# A nanobody against ribosomal protein bS6

An arginine on a strand, next to a leucine and close to the end of a helix, gives this site its mix of charge and hydrophobic surface. The target is small ribosomal subunit protein bS6 from Leptospira interrogans serogroup Icterohaemorrhagiae serovar Lai, and the binder is a nanobody. All structures here are computed, and whether a change helps or harms binding is a prediction that no experiment has checked.

Target sequence: MRNYELTTITRVSSREVAKSEIQETLKKHSVSVTAEEDWGQRKLWHPIKHEEQGIFHHYKCSADPNAIEKVEKEFLINQNILRSMVVRLHG

Starting nanobody: QVQLQESGGGLVQPGGSLRLSCAASGSGIYLEKMGWYRQAPGKQRELVAAISYSGVTAYADSVKGRFTISRDNAKNTVYLQMNSLKPEDTAVYYCTALDLNTFEYYWGQGTQVTVSS

Co-folded model of the target and the binder:
Amino acid sequence: MRNYELTTITRVSSREVAKSEIQETLKKHSVSVTAEEDWGQRKLWHPIKHEEQGIFHHYKCSADPNAIEKVEKEFLINQNILRSMVVRLHG
Amino acid sequence: QVQLQESGGGLVQPGGSLRLSCAASGSGIYLEKMGWYRQAPGKQRELVAAISYSGVTAYADSVKGRFTISRDNAKNTVYLQMNSLKPEDTAVYYCTALDLNTFEYYWGQGTQVTVSS
Repeated sequence: MRNYELTTITRVSSREVAKSEIQETLKKHSVSVTAEEDWGQRKLWHPIKHEEQGIFHHYKCSADPNAIEKVEKEFLINQNILRSMVVRLHG
Repeated sequence: QVQLQESGGGLVQPGGSLRLSCAASGSGIYLEKMGWYRQAPGKQRELVAAISYSGVTAYADSVKGRFTISRDNAKNTVYLQMNSLKPEDTAVYYCTALDLNTFEYYWGQGTQVTVSS
């Protein structure tokens, strides 16, 4: 078991669906969430009229490294999750 | 705005190999995700493989061990190495990319892969 920080960027229009899918994926792979923060809507730079803001969700969690790998692969194929970033913490 | 151009499709015998390429062009693009979907006649489009900017990969179960996805971030190009091809791999293969600057998924026109004796 290792400690991680997970940050996801999701689309405003699907924020509730994406949040539910993230939580289901974490549970499916036995990732224990110890803290959850909604960092809210943040603007991403866009030089064209299609300016969008992303929803940032932050999780402190504990999991086996293999579970984190599986979660990253599932987030990669989930079209509601624009980006995911995982940082391993000191034990 | 992102434009995707696929190449490398064709006709091949069972057991053969093909390598698909897809080059993305456009100004101010940041392609967090790139990947390949395929659609066979009469079937729904399905994921084949995906790769993140950092190199995380995912594959459909039907192609694991036979297909390898890779990308060149400097060229904004994604590749699909297809080995041990089977007739059931026959499909139109579509390149896709997610541009994080627009939050939009973009799709290529598709390239035909036909696996037949």

Residues are numbered sequentially along each chain, without an antibody scheme. At the outset, the binder's CDR1 reaches that arginine, Arg83, and the end of the helix; CDR2 lies along the helix; and CDR3 covers the target's Leu82. Each step modifies the best design so far, called the parent.

## The three binding loops

The opening step combines Lys33Asn in CDR1, Val56Tyr in CDR2 and Phe103Ser in CDR3, and is far inferior by the score. In the parent, Lys33 hydrogen-bonds to the target backbone at Phe75, Leu76, Asn78 and Ile81. Val56 rests against the target's Glu72 and Lys73, while Phe103 spreads over its Leu44, Glu52, Gln53, Gly54 and Leu82. The variant cannot be placed reliably, and the blame cannot be divided among the substitutions.

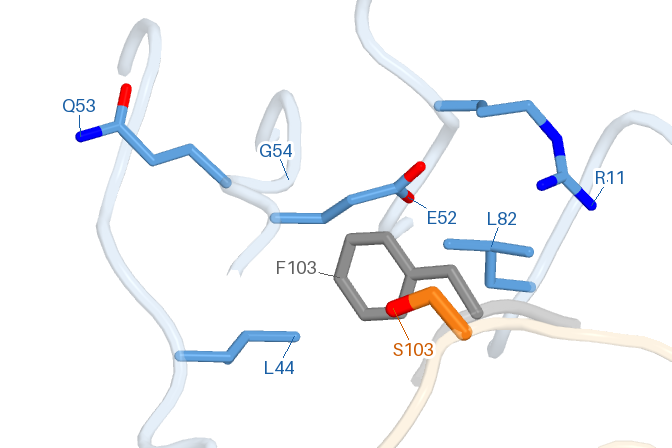
Phe103Ser overlaid on the parent's pose near target Arg11, Leu44, Glu52 and Leu82, with the old side chain gray, the new one orange and target residues blue. Each close-up shows one of several predicted models, with close polar atoms joined by dashes; a bond that most other predictions lack is treated as absent in the text.

Tyr30Asp, in CDR1, is inferior to the parent by the score. The tyrosine only grazes the target's Arg83, and the aspartate finds no lasting partner, despite its complementary charge. The binder's Phe103 also loses touch with target Gly54, which suggests a small shift in how the nanobody sits.

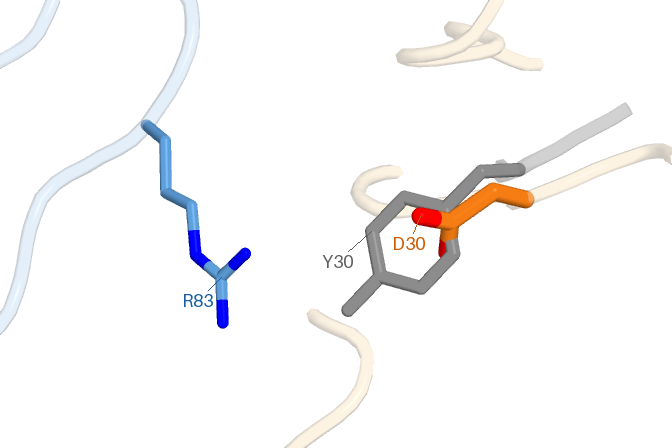
Tyr30Asp shown with target Arg83.

Next come Tyr30Phe and Glu32Gln in CDR1 with Phe103Ile in CDR3, and the score puts this variant far below the parent. No dependable binding arrangement emerges. Glu32 forms a salt bridge with the target's Arg83 in the parent, which neutral glutamine cannot reproduce. That is a plausible cause, although position 30 loses its hydroxyl and position 103 its ring at the same time.

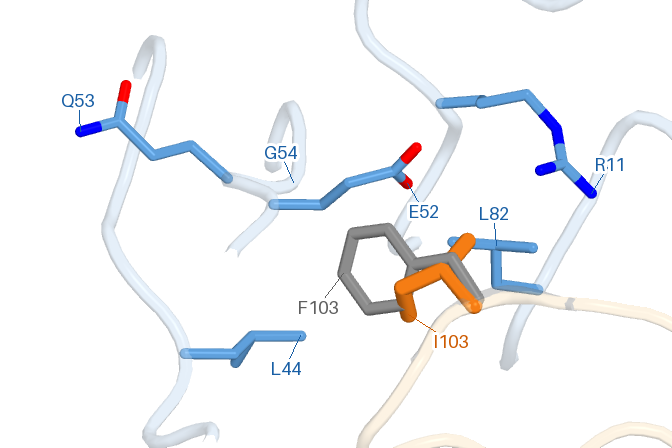
Phe103Ile overlaid on the parent's pose, with target Arg11, Leu44, Glu52, Gln53, Gly54 and Leu82.

By the score, Thr102Ser in CDR3 is inferior. The threonine brushes the target's Glu52, whereas the serine makes no persistent contact. So faint a contact explains little; the branched threonine may help to shape the loop.

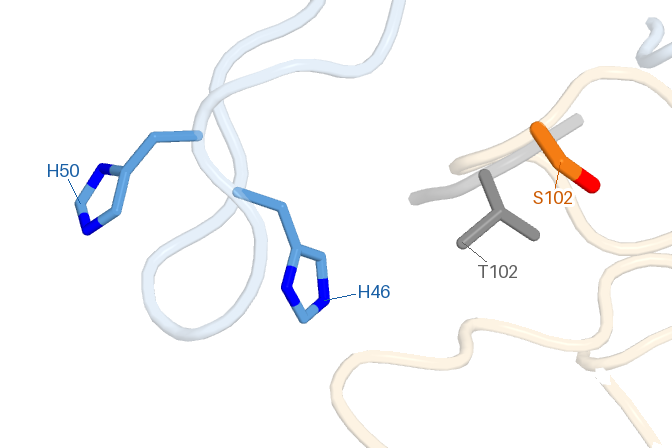
Thr102Ser shown with target His46 and His50.

## Around the helix

Ser52Met, in CDR2, proves far inferior by the score. The small serine just reaches Leu76 on the target's helix, and with methionine the complex has no well-defined geometry. A hydrophobic side chain might seem a good neighbour for leucine, but there is probably too little room for one this long.

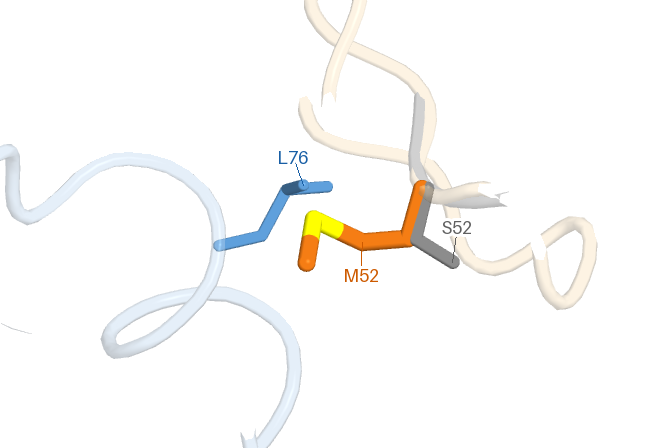
Ser52Met overlaid on the parent's pose beside target Leu76.

A step joining Lys33Asp in CDR1 to Glu104Asp and Tyr105Phe in CDR3 is also far inferior by the score. The variant's position on the target is uncertain. In the parent, Glu104 has no regular partner and Tyr105 lies against the target's Gln79. The charge reversal at 33 is the likeliest culprit, though it is not isolated: backbone carbonyls at the end of a helix welcome an ammonium group and repel a carboxylate.

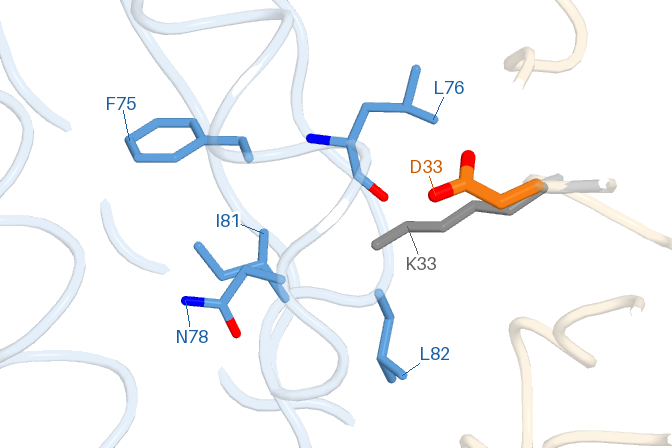
Lys33Asp overlaid on the parent's pose, with target Phe75, Leu76, Asn78, Ile81 and Leu82.

With Lys33Ile alone, the design is far inferior by the score, and again no trustworthy complex is found. Isoleucine could in principle preserve the lysine's nonpolar contact with target Leu76, but its side chain cannot donate hydrogen bonds. The inference is that the lysine's reach and charged tip anchor the nanobody at the end of the helix.

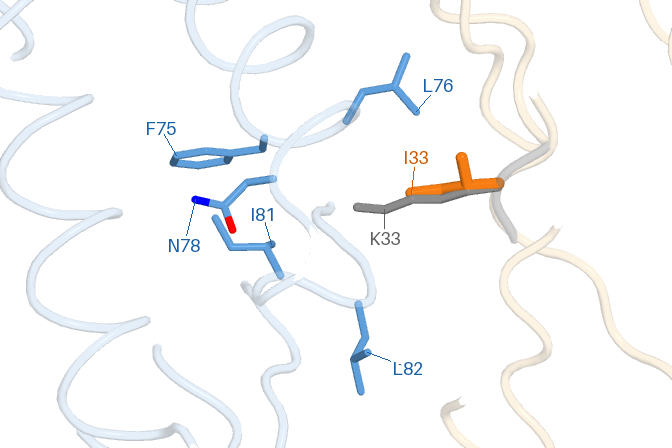
Lys33Ile overlaid on the parent's pose, with target Phe75, Leu76, Asn78, Ile81 and Leu82.

## The Leu82 and Arg83 surface

Leu100Phe, Asn101Gly and Phe103Ile, all in CDR3, together give a design that is superior by the score. Phe100 retains the leucine's contacts with target Leu82 and Arg83 and extends to Leu44. Ile103 keeps the backbone hydrogen bond to target Arg11 but covers less than the phenylalanine did, settling against Glu52 and Leu82. Position 101 stays peripheral, skimming the target's His46 and Glu52 where it had skimmed His46 and His50. In CDR1, the backbone of Gly28 gains a hydrogen bond to target His46.

In effect the aromatic ring moves from 103 to 100, and the flexible glycine may let the loop accommodate it. No single substitution can be credited, and all three are carried forward in the new parent.

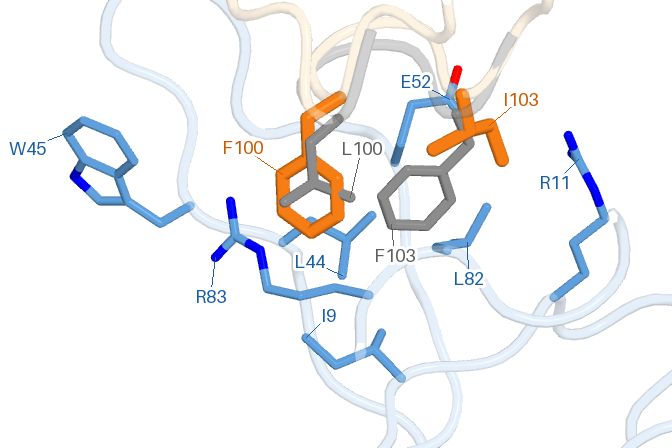
Leu100Phe and Phe103Ile shown with target Ile9, Arg11, Leu44, Glu52, Leu82 and Arg83.

Tyr30Asp is tried again on this parent, and the score rates it superior. The tyrosine lightly contacts the target's His46 and Arg83, while the aspartate now forms a salt bridge with Arg83, joining the binder's Glu32. The same substitution found no partner earlier, so the remodelled CDR3 presumably seats CDR1 where the short carboxylate can reach. Asp30 becomes part of the parent.

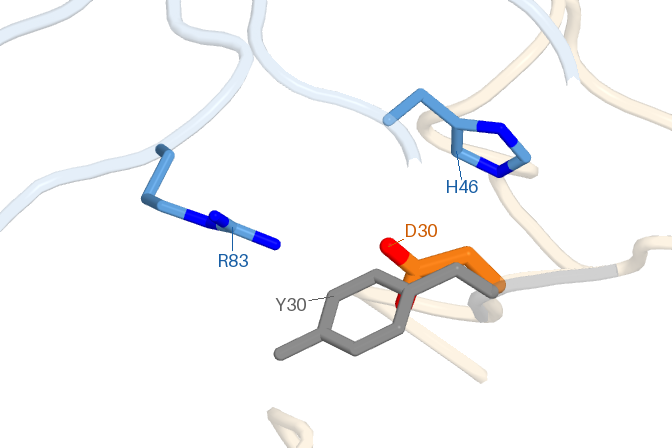
Tyr30Asp shown with target His46 and Arg83.

The combination of Asp30Phe, Phe100Leu and Ile103Phe is far inferior by the score. Phe30 trades the salt bridge for contact with the target's His46, and the binder's Gly28 loses its hydrogen bond to that histidine. Leu100 only skirts target Leu44, Glu52, Leu82 and Arg83. Phe103 regains its original broad footprint, which apparently does not make up for the losses elsewhere.

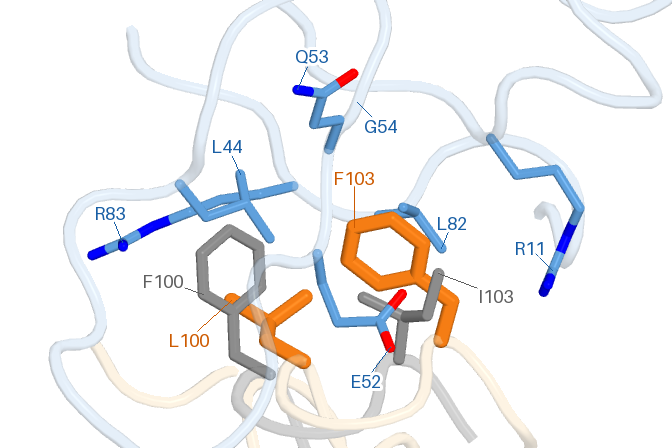
Ile103Phe and Phe100Leu shown with target Arg11, Leu44, Glu52, Leu82 and Arg83.

Ile103Arg yields a design far inferior by the score. The contacts alone do not explain this: the arginine keeps the backbone bond to target Arg11 and the packing against Glu52 and Leu82, then adds contact with Leu44 and a salt bridge to Glu52. Perhaps burying a charge among leucines, near the target's own Arg11, costs more than the salt bridge returns.

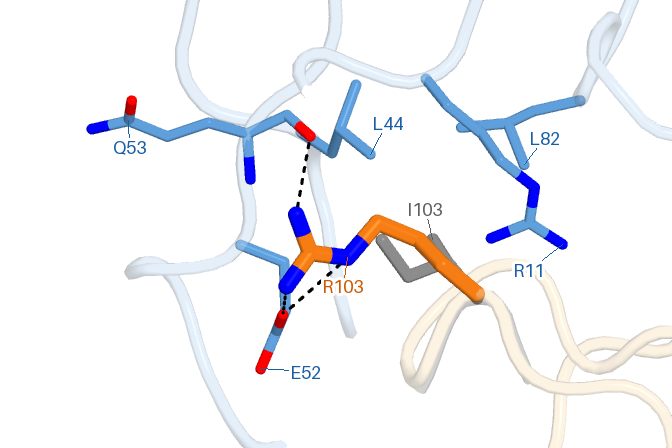
Ile103Arg shown with target Arg11, Leu44, Glu52, Gln53 and Leu82.

## CDR1 and its partners

Glu32Asp and Lys33Pro in CDR1, made with Ile103Gly in CDR3, leave the design far inferior by the score. The prediction does not settle on a bound position. Aspartate shortens the reach toward the target's Arg83, proline cannot supply the lysine's hydrogen bonds, and glycine removes the side chain covering target Leu82. Any of these could contribute.

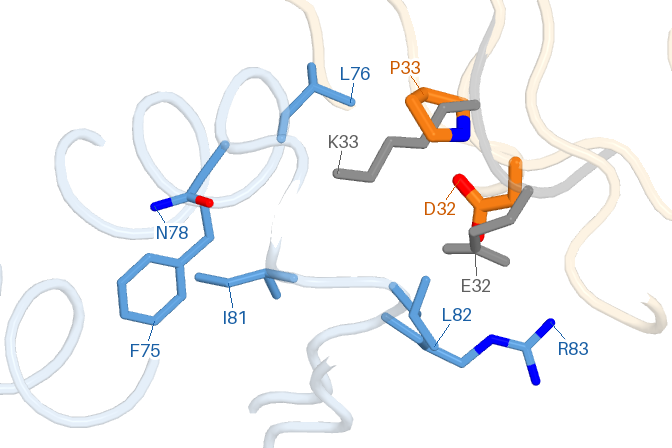
Lys33Pro and Glu32Asp overlaid on the parent's pose, with target Phe75, Leu76, Asn78, Ile81, Leu82 and Arg83.

For Ser27Trp, Gly28Gln and Lys33Val, all in CDR1, the verdict by the score is far inferior. Here too the placement is unreliable. Ser27 has no stable contact in the parent, but Gly28 bonds to the target's His46 through its backbone, in a conformation that glutamine might disfavor. Valine shares isoleucine's shortcomings at 33, which could be explanation enough.

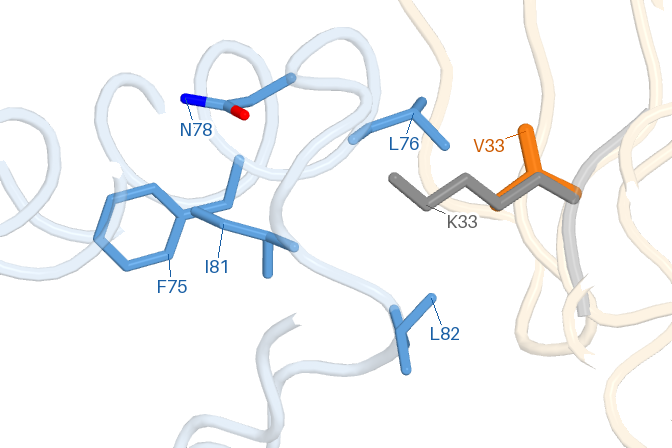
Lys33Val overlaid on the parent's pose, with target Phe75, Leu76, Asn78, Ile81 and Leu82.

On its own, Asp30Leu is far inferior by the score. Leucine is similar in shape to aspartate but cannot form the salt bridge with the target's Arg83, and no convincing complex remains. Lost charge is probably only part of the reason, since uncharged tyrosine is tolerated here; leucine may also suit the loop poorly.

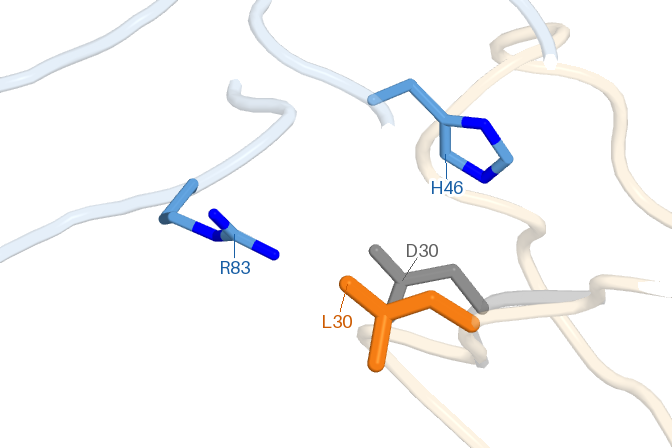
Asp30Leu shown with target His46 and Arg83.

## The hydrophobic contacts

Ala58Tyr beside Thr57 in CDR2, with Phe100Leu and Ile103Met in CDR3, comes out far inferior by the score. Where the alanine is in marginal contact with target Lys73, Leu76 and Ile77, the tyrosine leans on Ile77. Met103 keeps the isoleucine's contacts and adds target Leu44 and Gln53. Leu100, however, holds only Leu82, giving up Leu44 and Arg83. Both variants that restore this leucine fare poorly, which points to the value of the ring without isolating it.

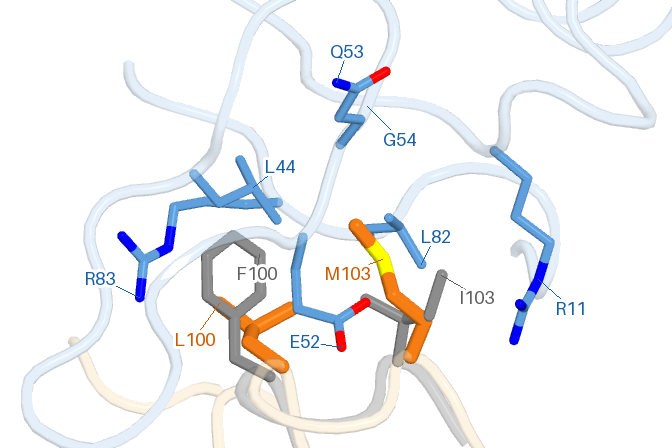
Ile103Met and Phe100Leu shown with target Arg11, Leu44, Glu52, Gln53, Leu82 and Arg83.

Shortening a CDR3 side chain with Leu98Val makes the design far inferior by the score. The leucine sits against the target's Leu82, and the valine no longer maintains any contact. The binder's Phe100 picks up target Ile9, but that seems a poor exchange for a gap beside Leu82.

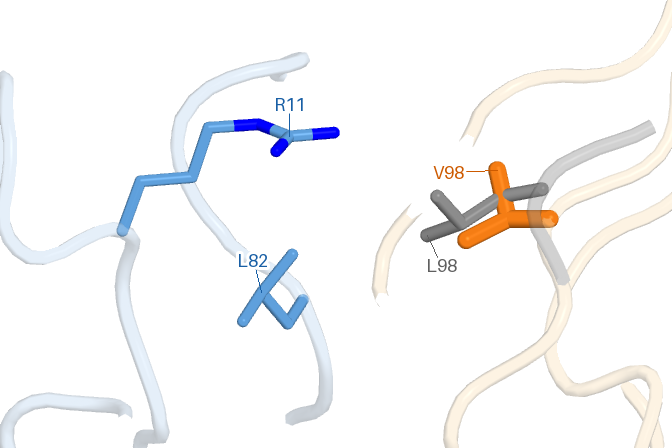
Leu98Val shown with target Arg11 and Leu82.

## The whole interface

The best design carries Tyr30Asp, Leu100Phe, Asn101Gly and Phe103Ile. It is far superior to the starting nanobody by the score, and its interface is predicted with confidence.

Final nanobody: QVQLQESGGGLVQPGGSLRLSCAASGSGIDLEKMGWYRQAPGKQRELVAAISYSGVTAYADSVKGRFTISRDNAKNTVYLQMNSLKPEDTAVYYCTALDFGTIEYYWGQGTQVTVSS

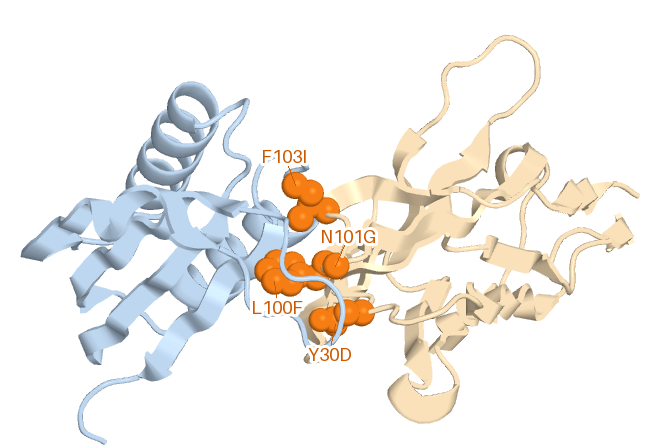
The final complex, with the target pale blue, the binder pale orange and side chains that differ from the start as orange spheres.

At the end of the target's helix, the predictions favor a long, positively charged hydrogen-bond donor, the binder's Lys33. Along that helix, the binder's Leu47, Ala50 and Val56 provide compact nonpolar contacts, and Thr57 bonds through its backbone to target Lys73.

The target's Arg83 is best met by the acidic Glu32 and Asp30, though Asp30 helps only with the remodelled CDR3. Around target Leu82, the preferred arrangement is a full-length leucine at binder position 98, an aromatic ring at 100 and isoleucine at 103, accompanied by Gly101. Backbone bonds from the binder's Gly28 to target His46 and from Ile103 to target Arg11 complete the site.

The predictions argue against replacing Lys33, putting a long side chain at 52, trimming Leu98 or Thr102, and placing leucine at 30 or arginine at 103. An added contact, even a salt bridge, does not by itself mean tighter predicted binding.